The binder, a nanobody, covered a surface of the Bacillota ribosomal silencing factor RsfS where hydrophobic side chains from several strands met a helical segment, bordered by loops bearing polar and charged residues.

Target sequence: MSSKSIEMAHKIANWIEEKKGQNIQILDISELSTLADYFVLASGSSNTQVQSIADFIEEKSAEYKFSLLRKEGYQTGQWILLDYSEVIVHIFQQEEREFYKLEHLWQDAKNIEYPQV

Starting nanobody sequence: EVQVVESGGGLVQPGGSLRLSCAASGFTFSDDSTSIGWYRQAPGNQHERVAIIYDGGKTAYPDSVKGRFTISRDNAKNTGYLQMNSLKSEDTAVYYCAALTYDGGVGLYWGQGTQVTVSS

Structure prediction before any mutation:
């Protein structure tokens, strides 16, 4: 269970990095939440970049046949959510206060090591 | 309109108690989809999370309030609570409620804040 979910989370994090997303984190929420096993958090420098990151994730996830259950926030590009069931992706515009508050809300979650290059 | 609104703040003497409320509208609290957190901010400080109840029911508190503060919720009333006992002057701050829900649409909703002042 968690090995396939963590593999998906890592792939998504790598795709975000390819699109120059910043502050990428994978949070293991499986011990705290019944919603998902992992959050993948990231920032973009503009609403356009946030949208571009989300577009890329959707394109790549479709190639891997990951099922996107829902997408929210795309039109504003301030906070885009991509729900892949066991993994939920949150992409924030860099100055978006909700990113800092969401991470702070989940401060009991374990950070999964993700090498930042 | 989806929102949360805090109430119950006020002036209290050291050693006193207050109960803060976080009333939600536009969505329903549920144990399976809603996490509720309480934060505070005093002048010159960053936000501090003082309590959380996750959608799985697990709670957590920082050492500064552990044993004195208790978070709870009443899903039938769509209201979260923060019981604050043995209040100290250091607890003086604006207190904010945050609700994260995944039911009917994902959202993280912050209240406007309620002032708590602990002073003789």
């Amino acid at each position: 269970m968690s090995s396939k979910s963590i593999e998906m989370a890592h792939k998504i994090a790598n795709w975000i990095e390819e699109k120059k997303g910043q502050n990428i984190q994978i949070l293991d929420i499986s011990e705290l939440s019944t919603l998902a096993d992992y959050f993948v958090l990231a920032s973009g420098s503009s609403n356009t970049q946030v949208q571009s990151i989300a577009d890329f994730i959707e394109e790549k996830s479709a190639e891997y046949k990951f099922s996107l259950l829902r997408k929210e926030g795309y039109q504003t590009g301030q906070w885009i959510l991509l729900d892949y069931s066991e993994v939920i992706v949150h992409i924030f515009q860099q100055e978006e206060r909700e990113f800092y508050k969401l991470e702070h809300l989940w401060q009991d979650a374990k950070n999964i090591e993700y090498p930042q290059v | 309109e989806v929102q949360v609104v805090e109430s119950g703040g006020g002036l209290v003497q050291p050693g006193g108690s207050l109960r803060l409320s976080c009333a939600a509208s536009g969505f329903t609290f549920s144990d399976d989809s809603t996490s509720i957190g309480w934060y505070r901010q005093a002048p010159g400080n960053q936000h501090e999370r003082v309590a959380i109840i996750y959608d799985g029911g697990k709670t957590a508190y920082p050492d500064s309030v552990k044993g004195r503060f208790t978070i709870s919720r009443d899903n039938a009333k769509n209201t979260g609570y923060l019981q604050m006992n043995s209040l100290k002057s250091e607890d003086t701050a604006v207190y904010y409620c945050a609700a994260l829900t995944y039911d009917g649409g994902v959202g993280l909703y912050w209240g406007q804040g309620t002032q708590v002042t602990v002073s003789s």

Nothing was measured in a laboratory: all structures and outcomes were computed predictions. Residues were numbered sequentially along each chain, not by an antibody scheme. Each candidate was made from the best design so far, the baseline, and compared with it.

Initially, the binder's CDR2 lay against target residues Leu32 to Leu35, and CDR3 reached target Phe39, Trp79 and Leu81 on the strands. Framework residues Tyr39 and Arg49 hydrogen-bonded to the backbone of target Leu105, and Arg49 formed a salt bridge with target Asp108.

The first candidate, D55W+G105K, was predicted to be strongly detrimental. In the baseline, binder Asp55 hydrogen-bonded to target Ser33 and Thr34, while binder Gly105 only grazed target Glu72. The candidate could not be placed reliably on the target. Loss of the aspartate's hydrogen bonds was a plausible cause, but the two substitutions were not separated.

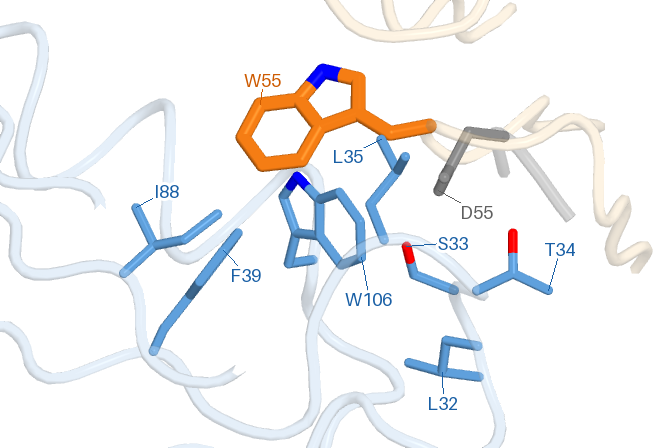
D55W near target Ser33, Thr34 and Leu35, with the old side chain in gray, the new one in orange and target residues in blue. Dashes in these pictures mark polar contacts in a single prediction; the text counts only contacts that most of the models share.

Introduced into CDR3, V106F improved the predicted affinity. Binder Val106 had rested against target Leu81 and made a backbone hydrogen bond to target Glu72. Phenylalanine kept both and also reached target Trp79 and His90, suggesting that the larger ring covered more of the strand surface. This candidate became the baseline.

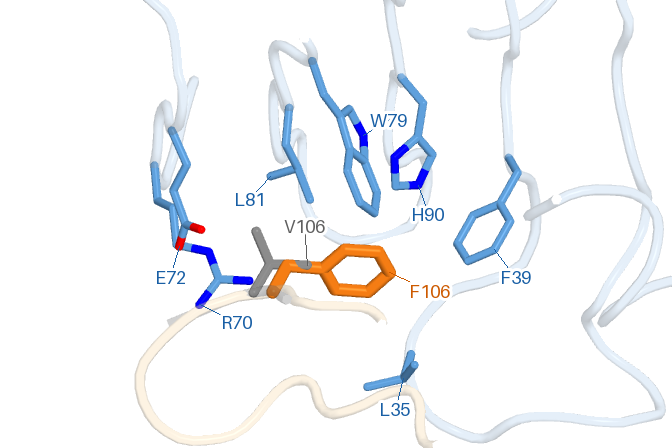
V106F with target Glu72, Trp79, Leu81 and His90.

Introducing Y54L into CDR2 sharply lowered the predicted affinity. Binder Tyr54 had lain against target Leu32, Trp106 and Asp108, hydrogen-bonding to Asp108 and the Leu105 backbone. No dependable binding arrangement emerged with leucine, which offered neither the ring nor the hydroxyl that presumably suited this partly polar site.

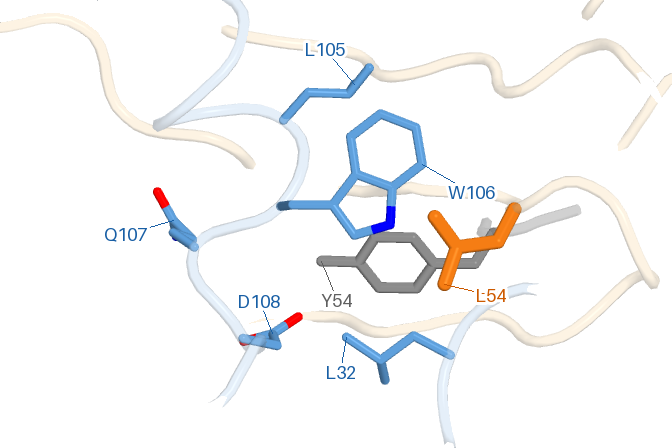
Y54L with target Leu32, Leu105, Trp106 and Asp108.

The CDR3 substitution Y102W was predicted to be inconsequential and was not retained. In the baseline, binder Tyr102 contacted target Leu35, Arg70 and Ile88 and hydrogen-bonded to Asp83. Tryptophan kept Leu35 and Ile88 but exchanged the charged partners for target Phe39 and Leu81, so added hydrophobic contact may have offset the lost bond.

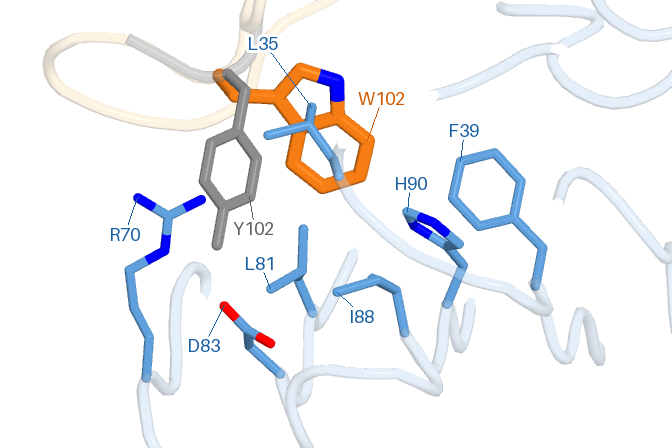
Y102W with target Leu35, Phe39, Leu81, Asp83 and Ile88.

Placed further along CDR3, L108F conserved the predicted affinity. Phenylalanine maintained the leucine's contacts with target Trp79, Tyr100 and Leu102 and added target Leu105. Leucine apparently served this patch well enough, and it stayed in the baseline.

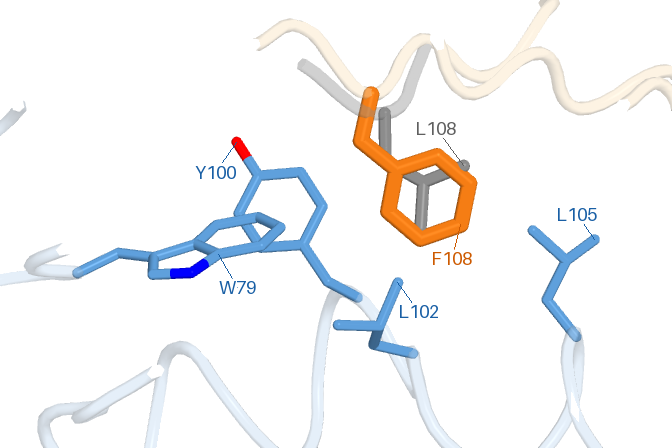
L108F with target Trp79, Tyr100, Leu102 and Leu105.

Introducing G105F+F106I into CDR3 lowered the modelled affinity. Binder Phe105, like the glycine, only brushed target Arg70 and Glu72. Binder Ile106 preserved the backbone bond to Glu72 and the packing against target Trp79 and Leu81, but lost His90. Either that loss or the bulky replacement of a flexible glycine could have been responsible.

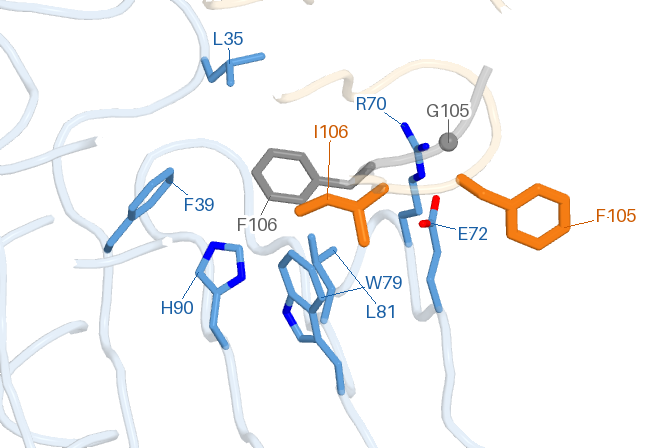
G105F+F106I with target Arg70, Glu72, Trp79, Leu81 and His90.

For F106L, the computed verdict was detrimental. Leucine still touched target Trp79 and Leu81, but both the His90 contact and the backbone hydrogen bond to target Glu72 disappeared. Hydrophobic character alone thus seemed insufficient here, and side-chain shape may have influenced how the binder's backbone sat.

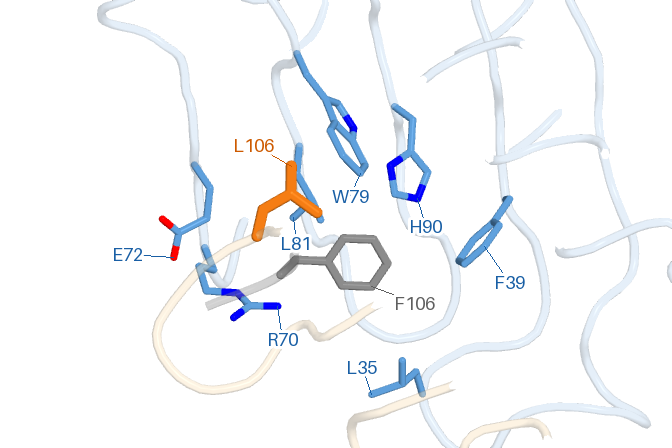
F106L with target Glu72, Trp79, Leu81 and His90.

Introduced together, G56S+Y102F gave an improved predicted affinity. In CDR2, where glycine had made little contact, Ser56 hydrogen-bonded to the backbone of target Leu32 and leaned on Ser33. In CDR3, Phe102 gave up the bond to target Asp83 and the contact with Ile88, settling against target Leu35, Phe39, Leu81 and His90 with a backbone bond to Arg70. Binder Phe106 meanwhile lost His90, and binder Tyr39 gained a hydrogen bond to target His104. Neither substitution could be credited alone, and both entered the baseline.

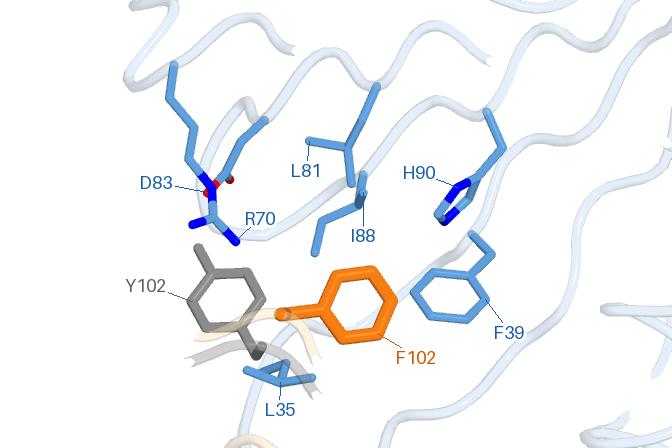
Y102F with target Leu35, Phe39, Arg70, Leu81, Asp83 and His90.

Introducing G37E into CDR1 greatly reduced the expected affinity. Glycine had scarcely reached target Leu105. Glutamate pressed against it, while binder Tyr39 lost its packing on that leucine and binder Arg49 lost its bond to the leucine's backbone. A charged side chain beside this hydrophobic residue probably displaced the framework contacts.

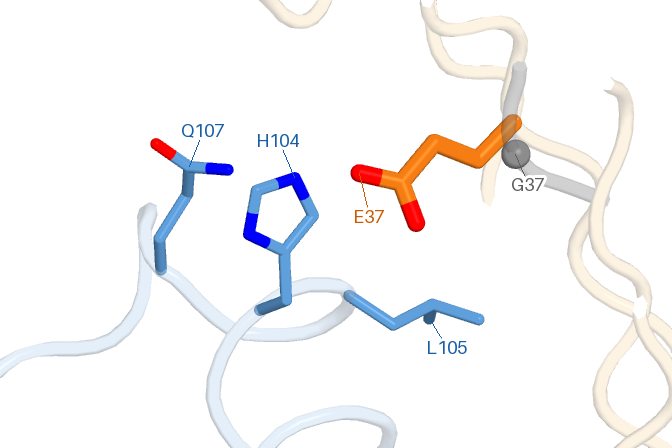
G37E with target His104, Leu105 and Gln107.

On its own, F106I was predicted to make little difference, and the baseline kept Phe106. Isoleucine lost packing against target Glu72 and Gly73 but held Trp79, Leu81 and the backbone bond to Glu72. This hinted that G105F had caused the earlier decline, although the baseline had since changed and Phe106 no longer had a contact with target His90 to lose.

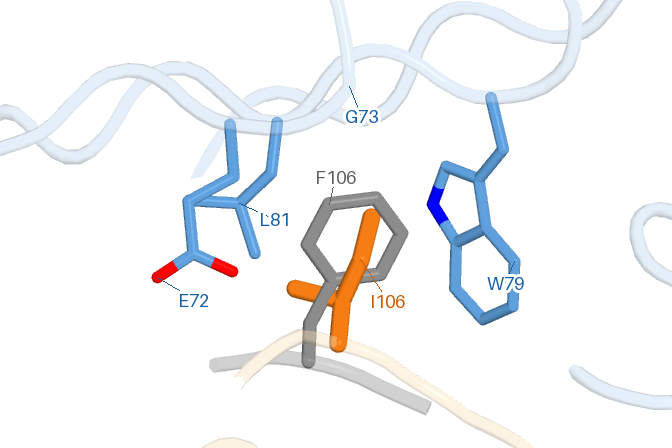
F106I with target Glu72, Gly73, Trp79 and Leu81.

Built into CDR3, L100A+F102G compromised the predicted affinity. Binder Leu100 had touched target Leu102, Leu105 and Trp106, whereas alanine reached only Leu105. Binder Gly102 surrendered the ring's packing and merely skimmed target Leu35 and Arg70. Both truncations removed hydrophobic contact, and their shares of the decline were unresolved.

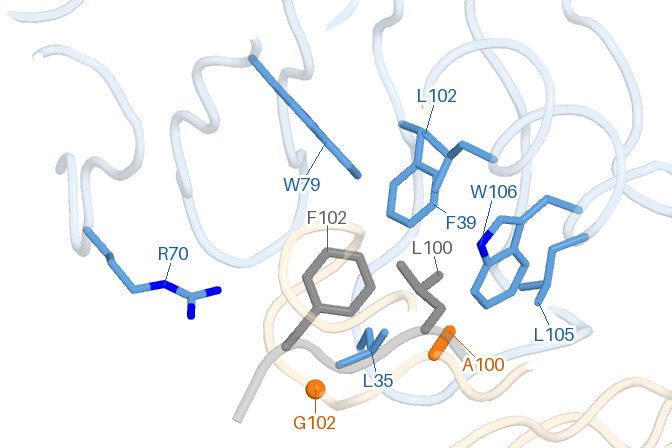
L100A+F102G with target Leu35, Phe39, Leu102, Leu105 and Trp106.

Introducing Y54M into CDR2 severely lowered the computed affinity. Methionine still lay against target Leu32 and Trp106 but lost both packing and hydrogen bonding with target Asp108. Elsewhere, binder Phe106 lost its backbone bond to target Glu72. Together with Y54L, this suggested that a nonpolar chain could not replace the tyrosine's rigid ring and hydroxyl.

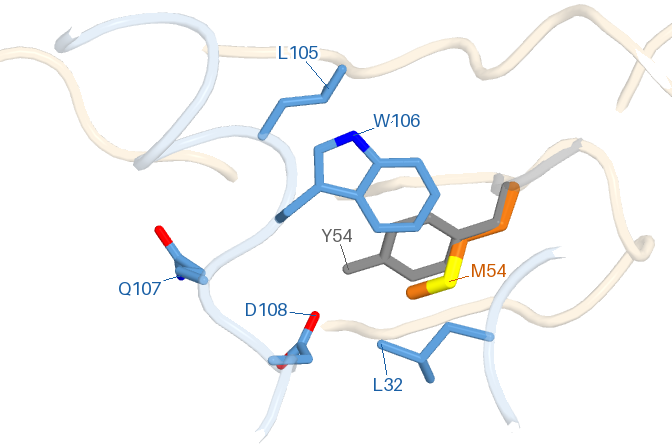
Y54M with target Leu32, Trp106 and Asp108.

The D32L+F102S candidate was predicted to be highly detrimental. In CDR1, Asp32 had hydrogen-bonded to target Thr34, and its leucine replacement found no lasting contact. In CDR3, the small, polar Ser102 lost target Phe39, Leu81 and His90 and hardly met Leu35 or Arg70. The result again fitted a need for a ring at binder position 102, although D32L may also have contributed.

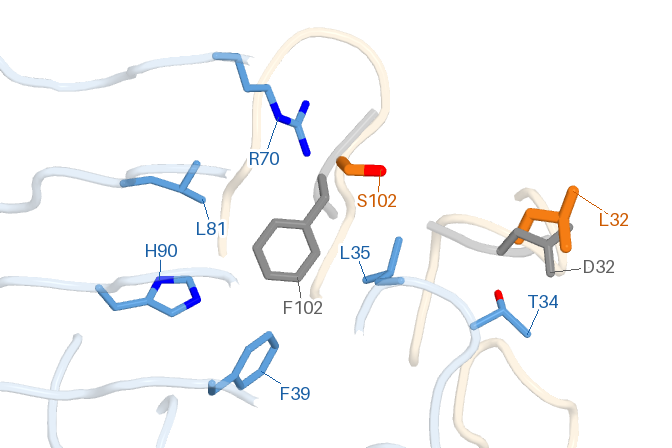
D32L+F102S with target Thr34, Leu35, Phe39, Leu81 and His90.

Introduced into CDR3, L100F yielded a higher predicted affinity and was carried forward. Phenylalanine retained target Leu102, Leu105 and Trp106 and extended to target Phe39 and Trp79, apparently bridging the helical segment and the strands. Nearby, binder Phe102 shifted from target Phe39 and His90 to Arg70 and Ile88, while binder Tyr39 lost its bond to target His104.

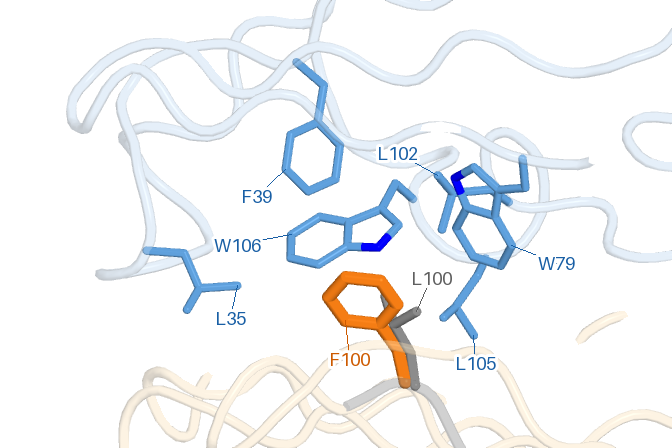
L100F with target Phe39, Trp79, Leu102, Leu105 and Trp106.

Introducing D55L into CDR2 steeply lowered the predicted affinity. Leucine touched target Ser33 and Trp106 and made a backbone-to-backbone bond with target Leu32, but the aspartate's hydrogen bonds to Ser33 and Thr34 were gone. New bonds elsewhere did not compensate, implying that this hydroxyl-bearing loop favored a polar partner.

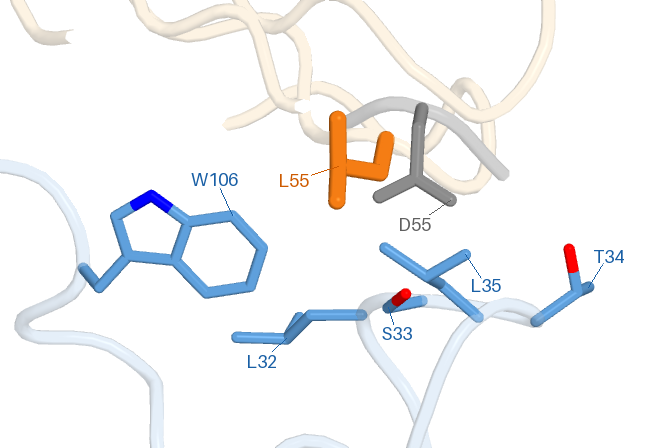
D55L with target Leu32, Ser33, Thr34 and Trp106.

For S56T, also in CDR2, the predicted effect was detrimental. Threonine kept the hydrogen bond to the backbone of target Leu32 and added packing against Leu32 and Ser33. However, binder Asp32 lost target Thr34, and binder Asp55 lost target Leu35. The extra methyl group may have nudged the target loop away from these partners.

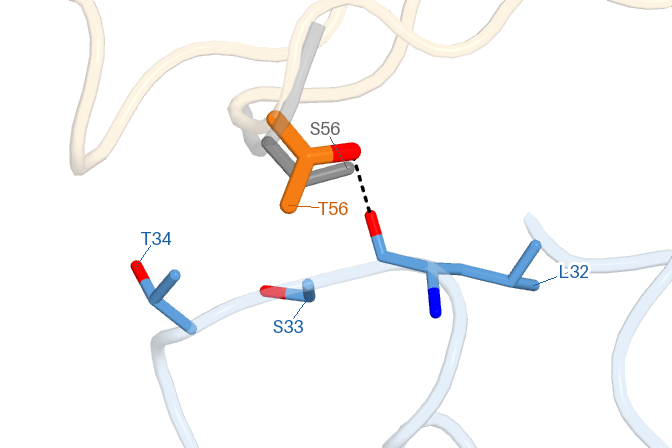
S56T with target Leu32, Ser33 and Thr34.

The best design overall carried G56S+L100F+Y102F+V106F. Its interface was modelled with confidence, and it was predicted to bind far better than the starting nanobody.

Final sequence: EVQVVESGGGLVQPGGSLRLSCAASGFTFSDDSTSIGWYRQAPGNQHERVAIIYDSGKTAYPDSVKGRFTISRDNAKNTGYLQMNSLKSEDTAVYYCAAFTFDGGFGLYWGQGTQVTVSS

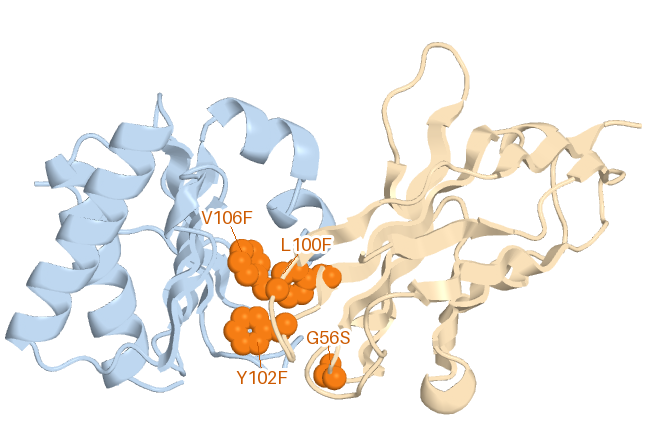
The final complex, with the target in pale blue, the binder in pale orange and the side chains that differ from the start as orange spheres.

Overall, the predictions favored an aromatic CDR3 over the target's hydrophobic strands and helical segment. At binder position 100, phenylalanine spanned both. Position 102 accepted any of the rings tried, with phenylalanine retained alongside Ser56. Position 106 favored phenylalanine over valine or leucine, although isoleucine matched it in one baseline, and leucine sufficed at 108.

Around this core, the predictions favored closely fitting polar groups: binder Tyr54 for target Asp108, and binder Asp55, Ser56 and possibly Asp32 for the target loop from Leu32 to Thr34. Glycine at binder position 37 appeared to leave room for framework Tyr39 and Arg49 to hold target Leu105. The changes to avoid, on these predictions, were nonpolar replacements at 54 or 55, threonine at 56, glutamate at 37 and combinations that stripped the ring from 102.